Student: What is the target, and where does the binder sit?

Tutor: It is a flavin reductase family protein from Actinomycetes, possibly just one domain. The binder, a nanobody, covers exposed strands and a neighboring helix. Every structure and outcome here is computed, and nothing is measured.

Student: These are the sequences, each numbered sequentially rather than by an antibody scheme.

Target: MRERADAPTDRGYRTTMGLFATGVTVITVGDGRVRHGMTASAVMSVSLRPPLLAVAVDTRAYTNQMIRRAGHFTVNVLAEGQEQVALRFARAMAREAELFGPDPSPTGATGDPLLPHTLAHLCCELASAYEEGDHILYVGRVTALWRADDPRPPLIFNRGRFCSTNCRVCITRLDPTEALCALIEG

Starting nanobody: QVQLQESGGGLVQAGGSLRLTCALSERTLSILVLGWFRQPPGKEREFVASLFYNNGRTHYTDSVKGRFTISRDNAENTLYLQMNSLKTEDTAVYYCAASNSTRATLIEYFVYWGQGTQVTVSS

The two are predicted to dock like this:
């Protein structure tokens, strides 16, 4: 008889959590002189009233010092096709010029750099921080937000890979006048 | 683990000055606010002053404004409370504290505490 669930190993944990598909973001932060950012998939909505979100950032990331000093950060939601942006901001020890290039970035309401061609950004003031294991969990109060007016699918992280939503069959189950995607895969 | 250790307390005459020091044994990335609290004899612990890590913004309880100054060193491992024009009602055990919340004037938001140092102001 097979044993019940195993104790988590690092690989087992990553593989299991990888089944939970997420969007992909880049957290950006700036203090008017220095810009920094890092790729994050551990982002969640926390509250509507007040509008709060949370992000988890590896304790080794330089981004932590920037967020702590700035007191704010911005969540940039990536679109399909921005895999190279995600990879660029996932590199440990990348310098500002490697991340942003030589040209100035536009900034959002909180003063953080904005990434071009994203689906959305949410500008946050830092509300609280919790050191938990090998990550800091930051709670941000959303003070400004913006959404692109285009239909691009989001960049997705699932099973250790970048993907997008793949709707070969679009099923809209709420209203018979809406389009349906027929699901064909088994 | 962060440990906080106060020093610099003692006996001082009214009108005098005293500087409290708080040594932090190590830094944690989740600390956003540093603060001083005090517990007068027979009373609950009360807020005195706080200092925001990100911009050095300070906040003081009304009874100490203009007399007390909170500050920290450039290495960010020492917090100070400069207490001038001391009054007998400033007699208390003073505690250094740290918070992971930017709303940190309320005691429940402070998660790290020192052991306290006694300040006694005589008339």
């Amino acid at each position: 008889m097979r044993e019940r669930a195993d104790a988590p190993t690092d690989r087992g944990y990553r593989t299991t959590m990888g089944l939970f598909a997420t969007g992909v973001t880049v957290i950006t932060v700036g203090d008017g002189r220095v810009r920094h950012g890092m790729t994050a998939s551990a982002v969640m909505s926390v509250s509507l009233r007040p509008p709060l979100l949370a992000v988890a950032v590896d304790t080794r990331a330089y981004t932590n010092q920037m967020i702590r000093r700035a007191g704010h950060f911005t969540v940039n939601v990536l679109a399909e096709g921005q895999e190279q942006v995600a990879l660029r901001f996932a590199r440990a020890m990348a310098r500002e010029a490697e991340l942003f290039g030589p040209d100035p970035s536009p900034t959002g309401a909180t003063g953080d750099p904005l990434l071009p061609h994203t689906l959305a950004h949410l500008c946050c003031e830092l509300a609280s921080a919790y050191e938990e294991g090998d990550h800091i969990l930051y709670v941000g109060r959303v003070t400004a937000l913006w959404r692109a007016d285009d239909p691009r699918p989001p960049l997705i992280f699932n099973r250790g890979r970048f993907c997008s939503t793949n709707c070969r069959v679009c099923i809209t189950r709420l209203d018979p006048t809406e389009a349906l995607c027929a699901l064909i895969e088994g | 683990q962060v440990q906080l250790q106060e020093s610099g307390g003692g006996l001082v005459q009214a009108g005098g000055s005293l500087r409290l020091t708080c040594a932090l044994s190590e830094r944690t990335l989740s600390i956003l606010v540093l603060g001083w609290f005090r517990q007068p004899p027979g009373k609950e612990r009360e807020f005195v002053a706080s200092l925001f890590y990100n911009n050095g913004r300070t906040h003081y309880t009304d009874s100490v404004k203009g007399r007390f100054t909170i500050s920290r060193d450039n290495a960010e491992n020492t917090l100070y409370l400069q207490m001038n024009s001391l009054k007998t009602e400033d007699t208390a055990v003073y505690y250094c504290a740290a918070s992971n919340s930017t709303r940190a004037t309320l005691i429940e938001y402070f998660v790290y505490w020192g052991q306290g140092t006694q300040v006694t102001v005589s008339s």

Each step replaces nanobody residues in the parent, the best design so far. What happens with serine 101 to isoleucine, in CDR3?

Tutor: Ser101 grazes the target's Ala127 and Ser128. The variant ranks far worse, with no reliable placement on the target. A branched, nonpolar side chain may fit poorly between the nanobody's Asn100 and Thr102, which both hydrogen-bond to the target's backbone.

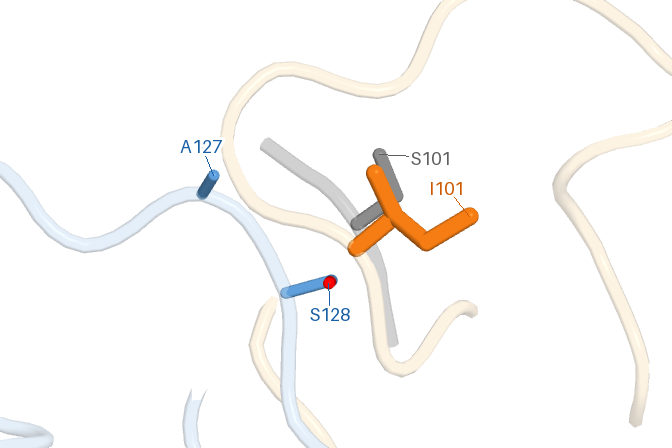
Serine 101 to isoleucine, laid onto the parent's pose near Ala127 and Ser128, with the old side chain gray, the new one orange and target residues blue. These views use one predicted model apiece and draw its polar contacts as dashes; the text follows the consensus of the predictions, so the two can differ.

Student: What about arginine 27 to asparagine with phenylalanine 110 to tyrosine?

Tutor: Arg27, in CDR1, lies near the target's Arg68, while Phe110 makes no lasting contact. The pair is predicted to bind better and becomes the parent. Asn27 hydrogen-bonds to Arg68, and Tyr110 stays out of contact. Trading charge repulsion for a hydrogen bond is a plausible explanation, though neither replacement appears alone.

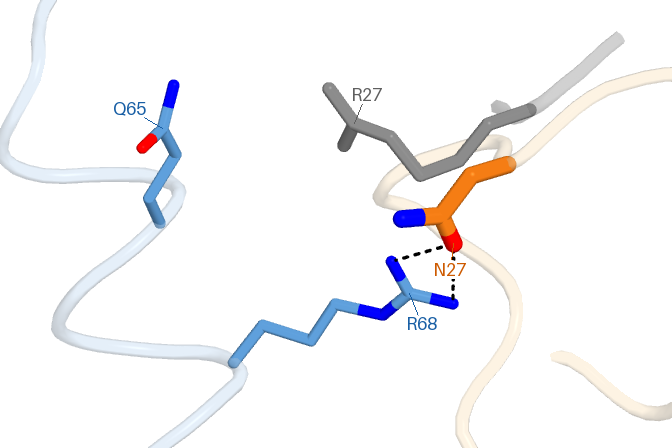
Arginine 27 to asparagine, with the target's Gln65 and Arg68.

Student: And leucine 29 to methionine?

Tutor: Leu29 rests against the target's Gln65 and Ile136. Predicted affinity is about unchanged, so the parent stays. Flexible Met29 also reaches Asn64 and Arg68, but contacts elsewhere with the target's Glu131 and Ala70 drop away, perhaps canceling the gain.

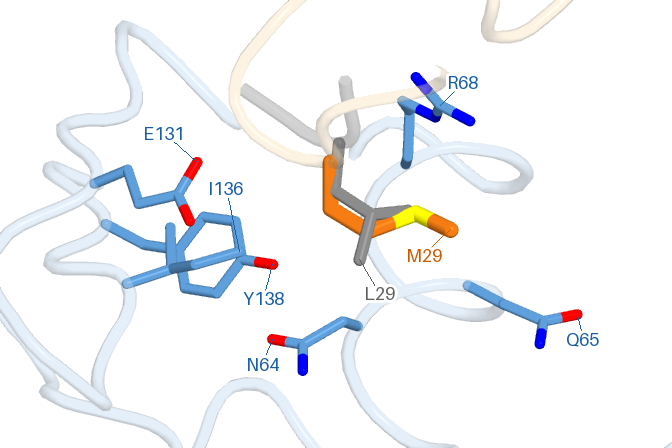
Leucine 29 to methionine, among the target's Asn64, Gln65, Arg68 and Ile136.

Student: How does serine 101 to asparagine fare?

Tutor: The serine, again, only brushes the target's Ala127 and Ser128. This variant ranks level with the parent and is not kept. Asn101 leans on Ser128. Since asparagine is tolerated and isoleucine is not, shape or polarity seems to matter more than size alone.

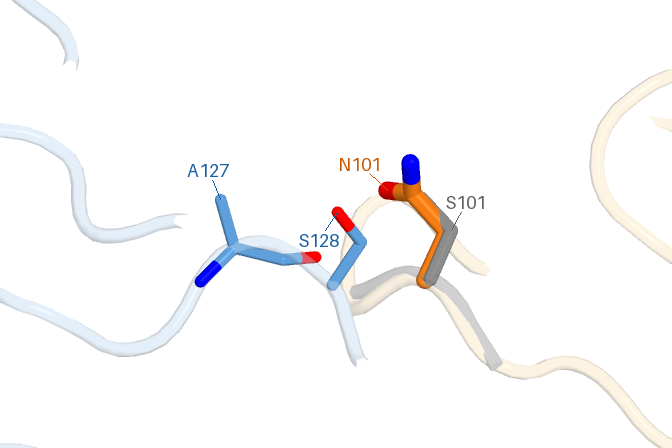
Serine 101 to asparagine, beside the target's Ala127 and Ser128.

Student: What does serine 30 to arginine do?

Tutor: Ser30 sits against the target's Ala129 and Glu131. The calculation strongly disfavors the replacement and settles on no dependable arrangement. Glutamate might seem to invite a positive partner, but there is probably too little room for so long a side chain.

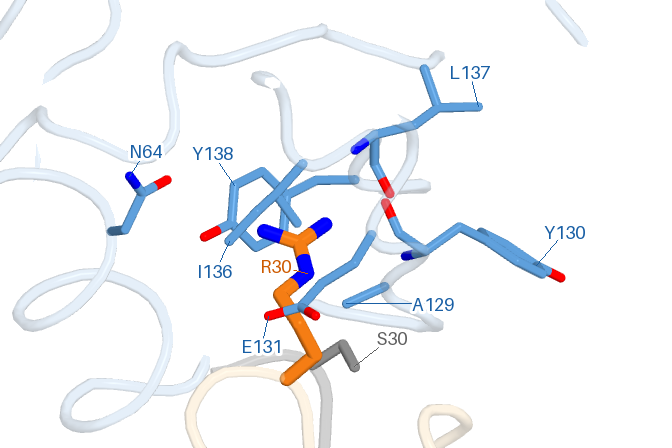
Serine 30 to arginine, laid onto the parent's pose near the target's Ala129, Tyr130 and Glu131.

Student: In CDR2, what about tyrosine 53 to arginine?

Tutor: The tyrosine lies against the target's Arg68. Predicted affinity is lower, and the parent stands. Arg53 puts a positive charge beside Arg68, which also loses its hydrogen bonds to the backbone of the nanobody's Thr28 and Ile31. An aromatic ring suits arginine's flat charged group, whereas a like charge probably unsettles it.

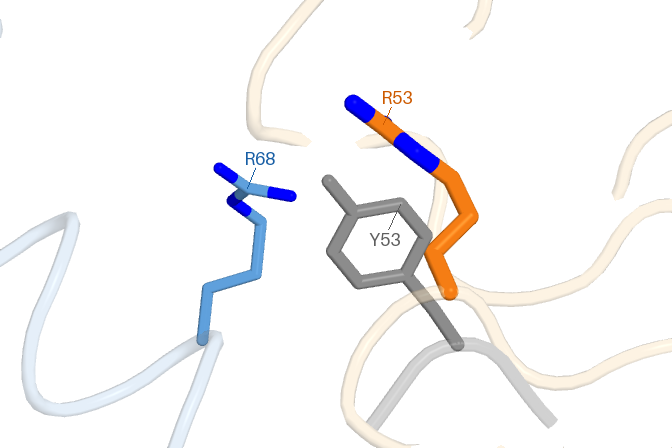
Tyrosine 53 to arginine, next to the target's Arg68.

Student: Suppose we combine tyrosine 53 to phenylalanine, asparagine 100 to glutamine and arginine 103 to proline?

Tutor: Tyr53 touches the target's Arg68, Asn100 hydrogen-bonds to the backbone of its Ala129, and Arg103 has no stable partner. The combination ranks far worse, and its position on the target is uncertain. Glutamine could overreach the backbone, or proline could distort CDR3, but the blame cannot be assigned to any one replacement.

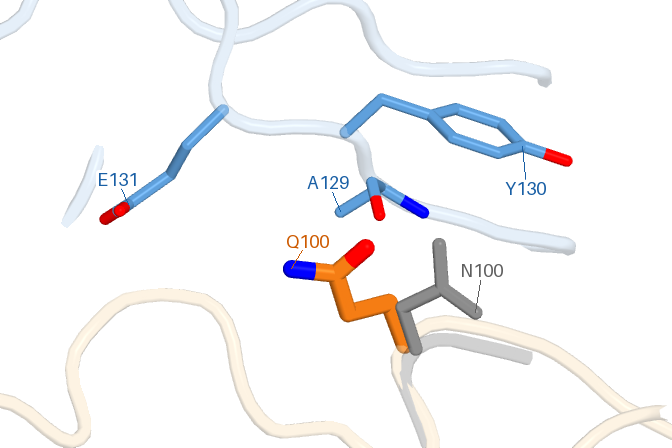
Asparagine 100 to glutamine, laid onto the parent's pose near the target's Ala129, Tyr130 and Glu131.

Student: And leucine 32 to phenylalanine with tyrosine 53 to glutamine?

Tutor: Leu32 nestles against the target's Leu126, Ser128 and Ala129, and Tyr53 against Arg68. This variant is predicted to bind far worse, with no trustworthy model of the complex. Crowding at 32, loss of the ring at 53, or both may be responsible.

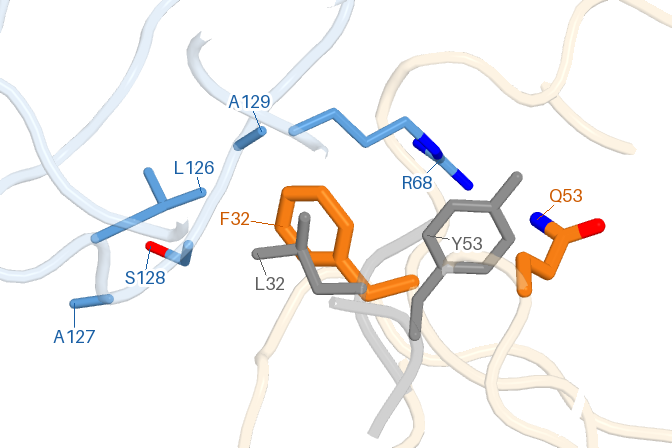
Leucine 32 to phenylalanine and tyrosine 53 to glutamine, with the target's Arg68 and Leu126 to Ala129.

Student: What about leucine 32 to glycine alone?

Tutor: The leucine covers that same strand patch. Without it, predicted affinity is far lower and no clear binding mode emerges. Glycine removes the nonpolar side chain and loosens the backbone, so Leu32 likely anchors the interface or steadies CDR1.

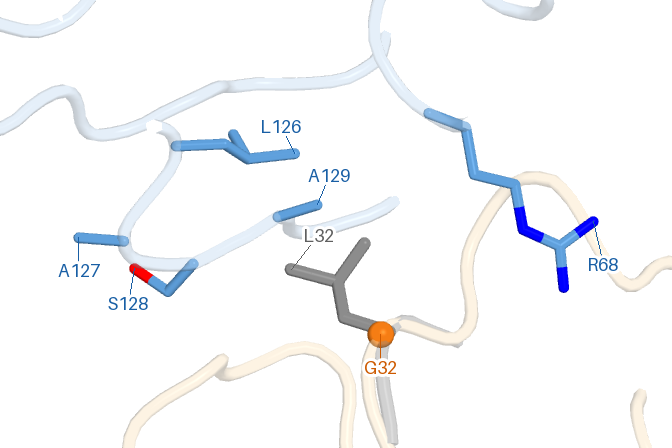
Leucine 32 to glycine, laid onto the parent's pose near the target's Leu126, Ser128 and Ala129.

Student: How about leucine 29 to tryptophan?

Tutor: Leu29 still meets the target's Gln65 and Ile136. The calculation favors tryptophan, making this the new parent. Trp29 keeps those contacts, reaches Asn64 and Arg68, and hydrogen-bonds to the backbone of Thr59. Methionine touches much the same surface without benefit, so the broad ring and its NH donor probably make the difference. Elsewhere, the nanobody's Thr28 gains a hydrogen bond to Glu131, while its Asn54 lets go of Arg69 and Ala70.

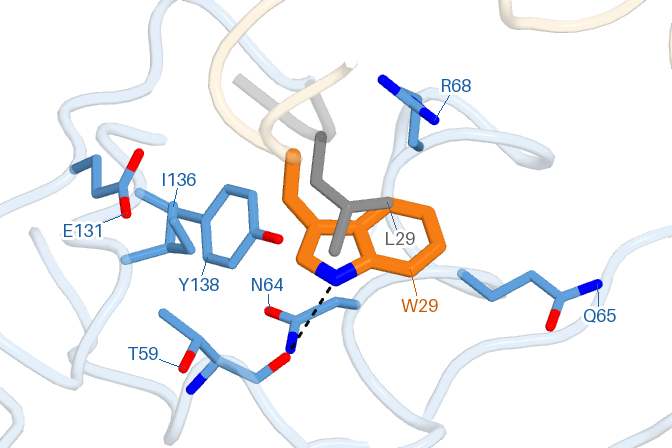
Leucine 29 to tryptophan, among the target's Thr59, Asn64, Gln65, Arg68 and Ile136.

Student: What happens with tyrosine 53 to arginine plus asparagine 100 to tyrosine?

Tutor: These residues touch the target's Arg68 and Ala129, respectively. The result ranks far worse and cannot be placed with confidence. Arg53 alone is less damaging in an earlier parent, which suggests that a bulky ring at 100 adds harm, although that replacement is never isolated.

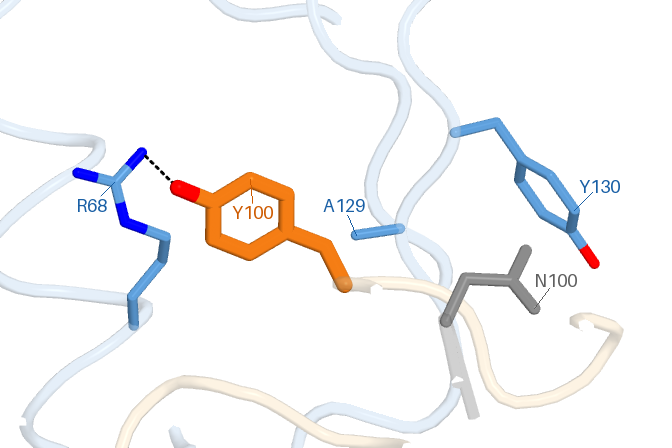
Asparagine 100 to tyrosine, with the target's Arg68, Ala129 and Tyr130.

Student: And asparagine 54 to serine?

Tutor: In this parent, Asn54 rests on the target's Gly71. Predicted affinity is higher, so serine is carried forward. Ser54 only skims Arg68 through Gly71, and no new bond explains the gain. A smaller residue may simply sit more easily at the helix end.

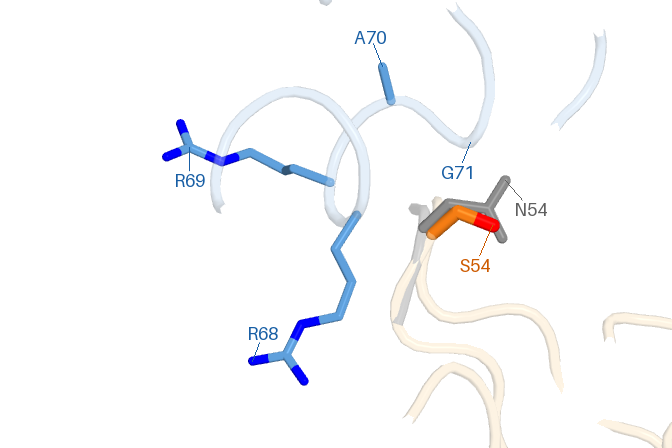
Asparagine 54 to serine, near the target's Arg68, Arg69, Ala70 and Gly71.

Student: What about threonine 105 to arginine, isoleucine 107 to glutamate and tyrosine 109 to arginine together?

Tutor: None of these CDR3 residues touches the target consistently. The variant ranks better and becomes the parent. The new side chains make no lasting target contact either, so contacts cannot explain the result or single out a cause.

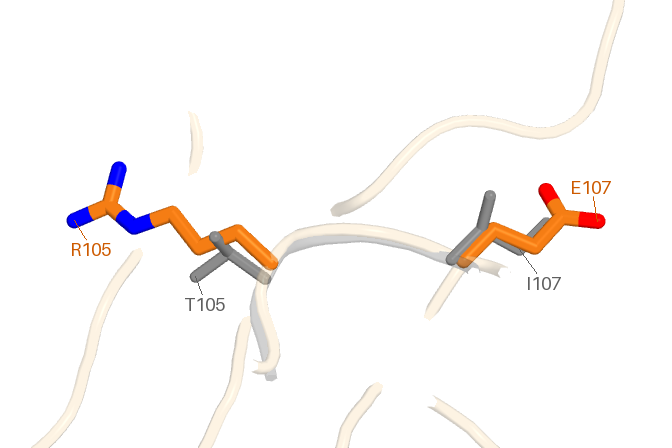
Threonine 105 to arginine and isoleucine 107 to glutamate, with no target residue close enough to draw.

Student: How does serine 30 to leucine turn out?

Tutor: Ser30 now meets the target's Ala129, Tyr130 and Glu131. Leucine is strongly disfavored by the calculation. Leu30 keeps Ala129 and Glu131 but loses Tyr130, and neighboring Trp29 loses its hydrogen bond to the target's Thr59. Taken with the arginine result, this suggests a tight space where bulk displaces the loop.

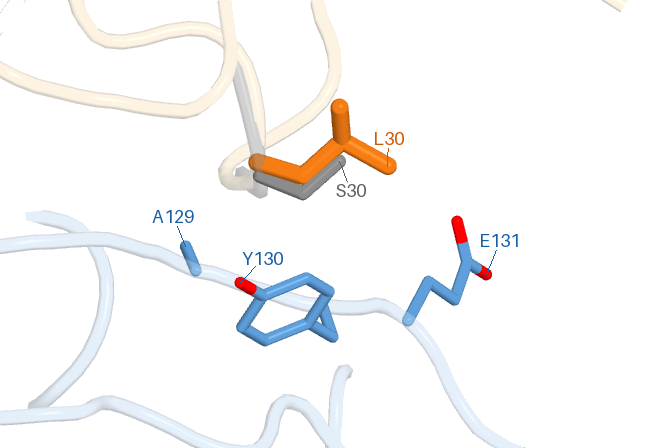
Serine 30 to leucine, against the target's Ala129, Tyr130 and Glu131.

Student: And asparagine 27 to serine with serine 54 to phenylalanine?

Tutor: Asn27 hydrogen-bonds to the target's Arg68, and Ser54 lightly touches the helix end. The pair is predicted to bind worse and is dropped. Ser27 keeps the hydrogen bond, while Phe54 presses against Ala70 and Gly71. Bulk at 54 may be unwelcome, but the two effects cannot be separated.

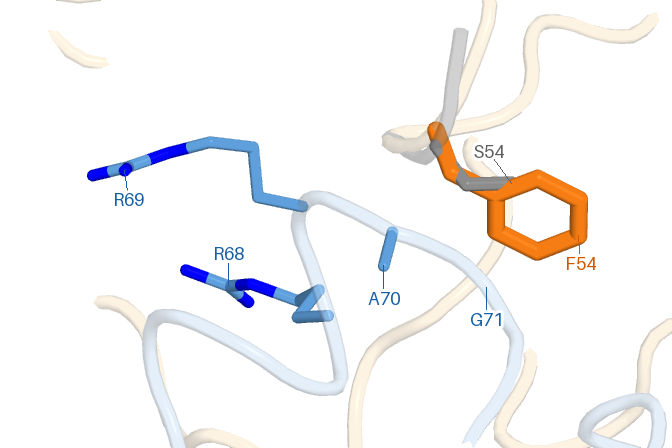
Serine 54 to phenylalanine, beside the target's Arg68, Arg69, Ala70 and Gly71.

Student: Which design is best overall?

Tutor: The one carrying Asn27, Trp29, Ser54, Arg105, Glu107, Arg109 and Tyr110. It ranks far better than the start, and its interface is predicted with confidence.

Final nanobody: QVQLQESGGGLVQAGGSLRLTCALSENTWSILVLGWFRQPPGKEREFVASLFYSNGRTHYTDSVKGRFTISRDNAENTLYLQMNSLKTEDTAVYYCAASNSTRARLEERYVYWGQGTQVTVSS

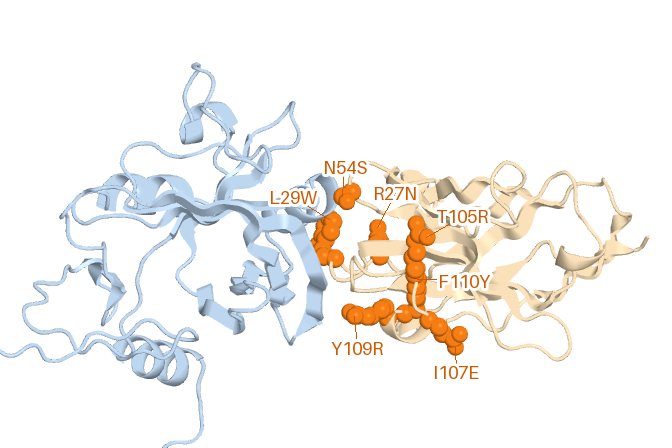
The whole final complex, with the target pale blue, the binder pale orange and side chains that differ from the start as orange spheres.

Student: So what does this target want from a binder?

Tutor: The predictions favor a binder that surrounds the target's Arg68 and bonds to its exposed strand. Around Arg68, they favor a neutral hydrogen-bonding residue at nanobody position 27, tyrosine at 53, and backbone hydrogen bonds from Thr28 and Ile31. Tryptophan at 29 spans the helix and Ile136 while bonding to Thr59.

Along the strand, the favored designs keep a small serine at 30, leucine at 32 and a compact polar residue at 101, with Asn100 and Thr102 bonding to the target's backbone from Leu126 to Ala129. Serine is preferred at 54. The calculations argue against positive charge beside Arg68, bulk at 30, glycine at 32 and isoleucine at 101.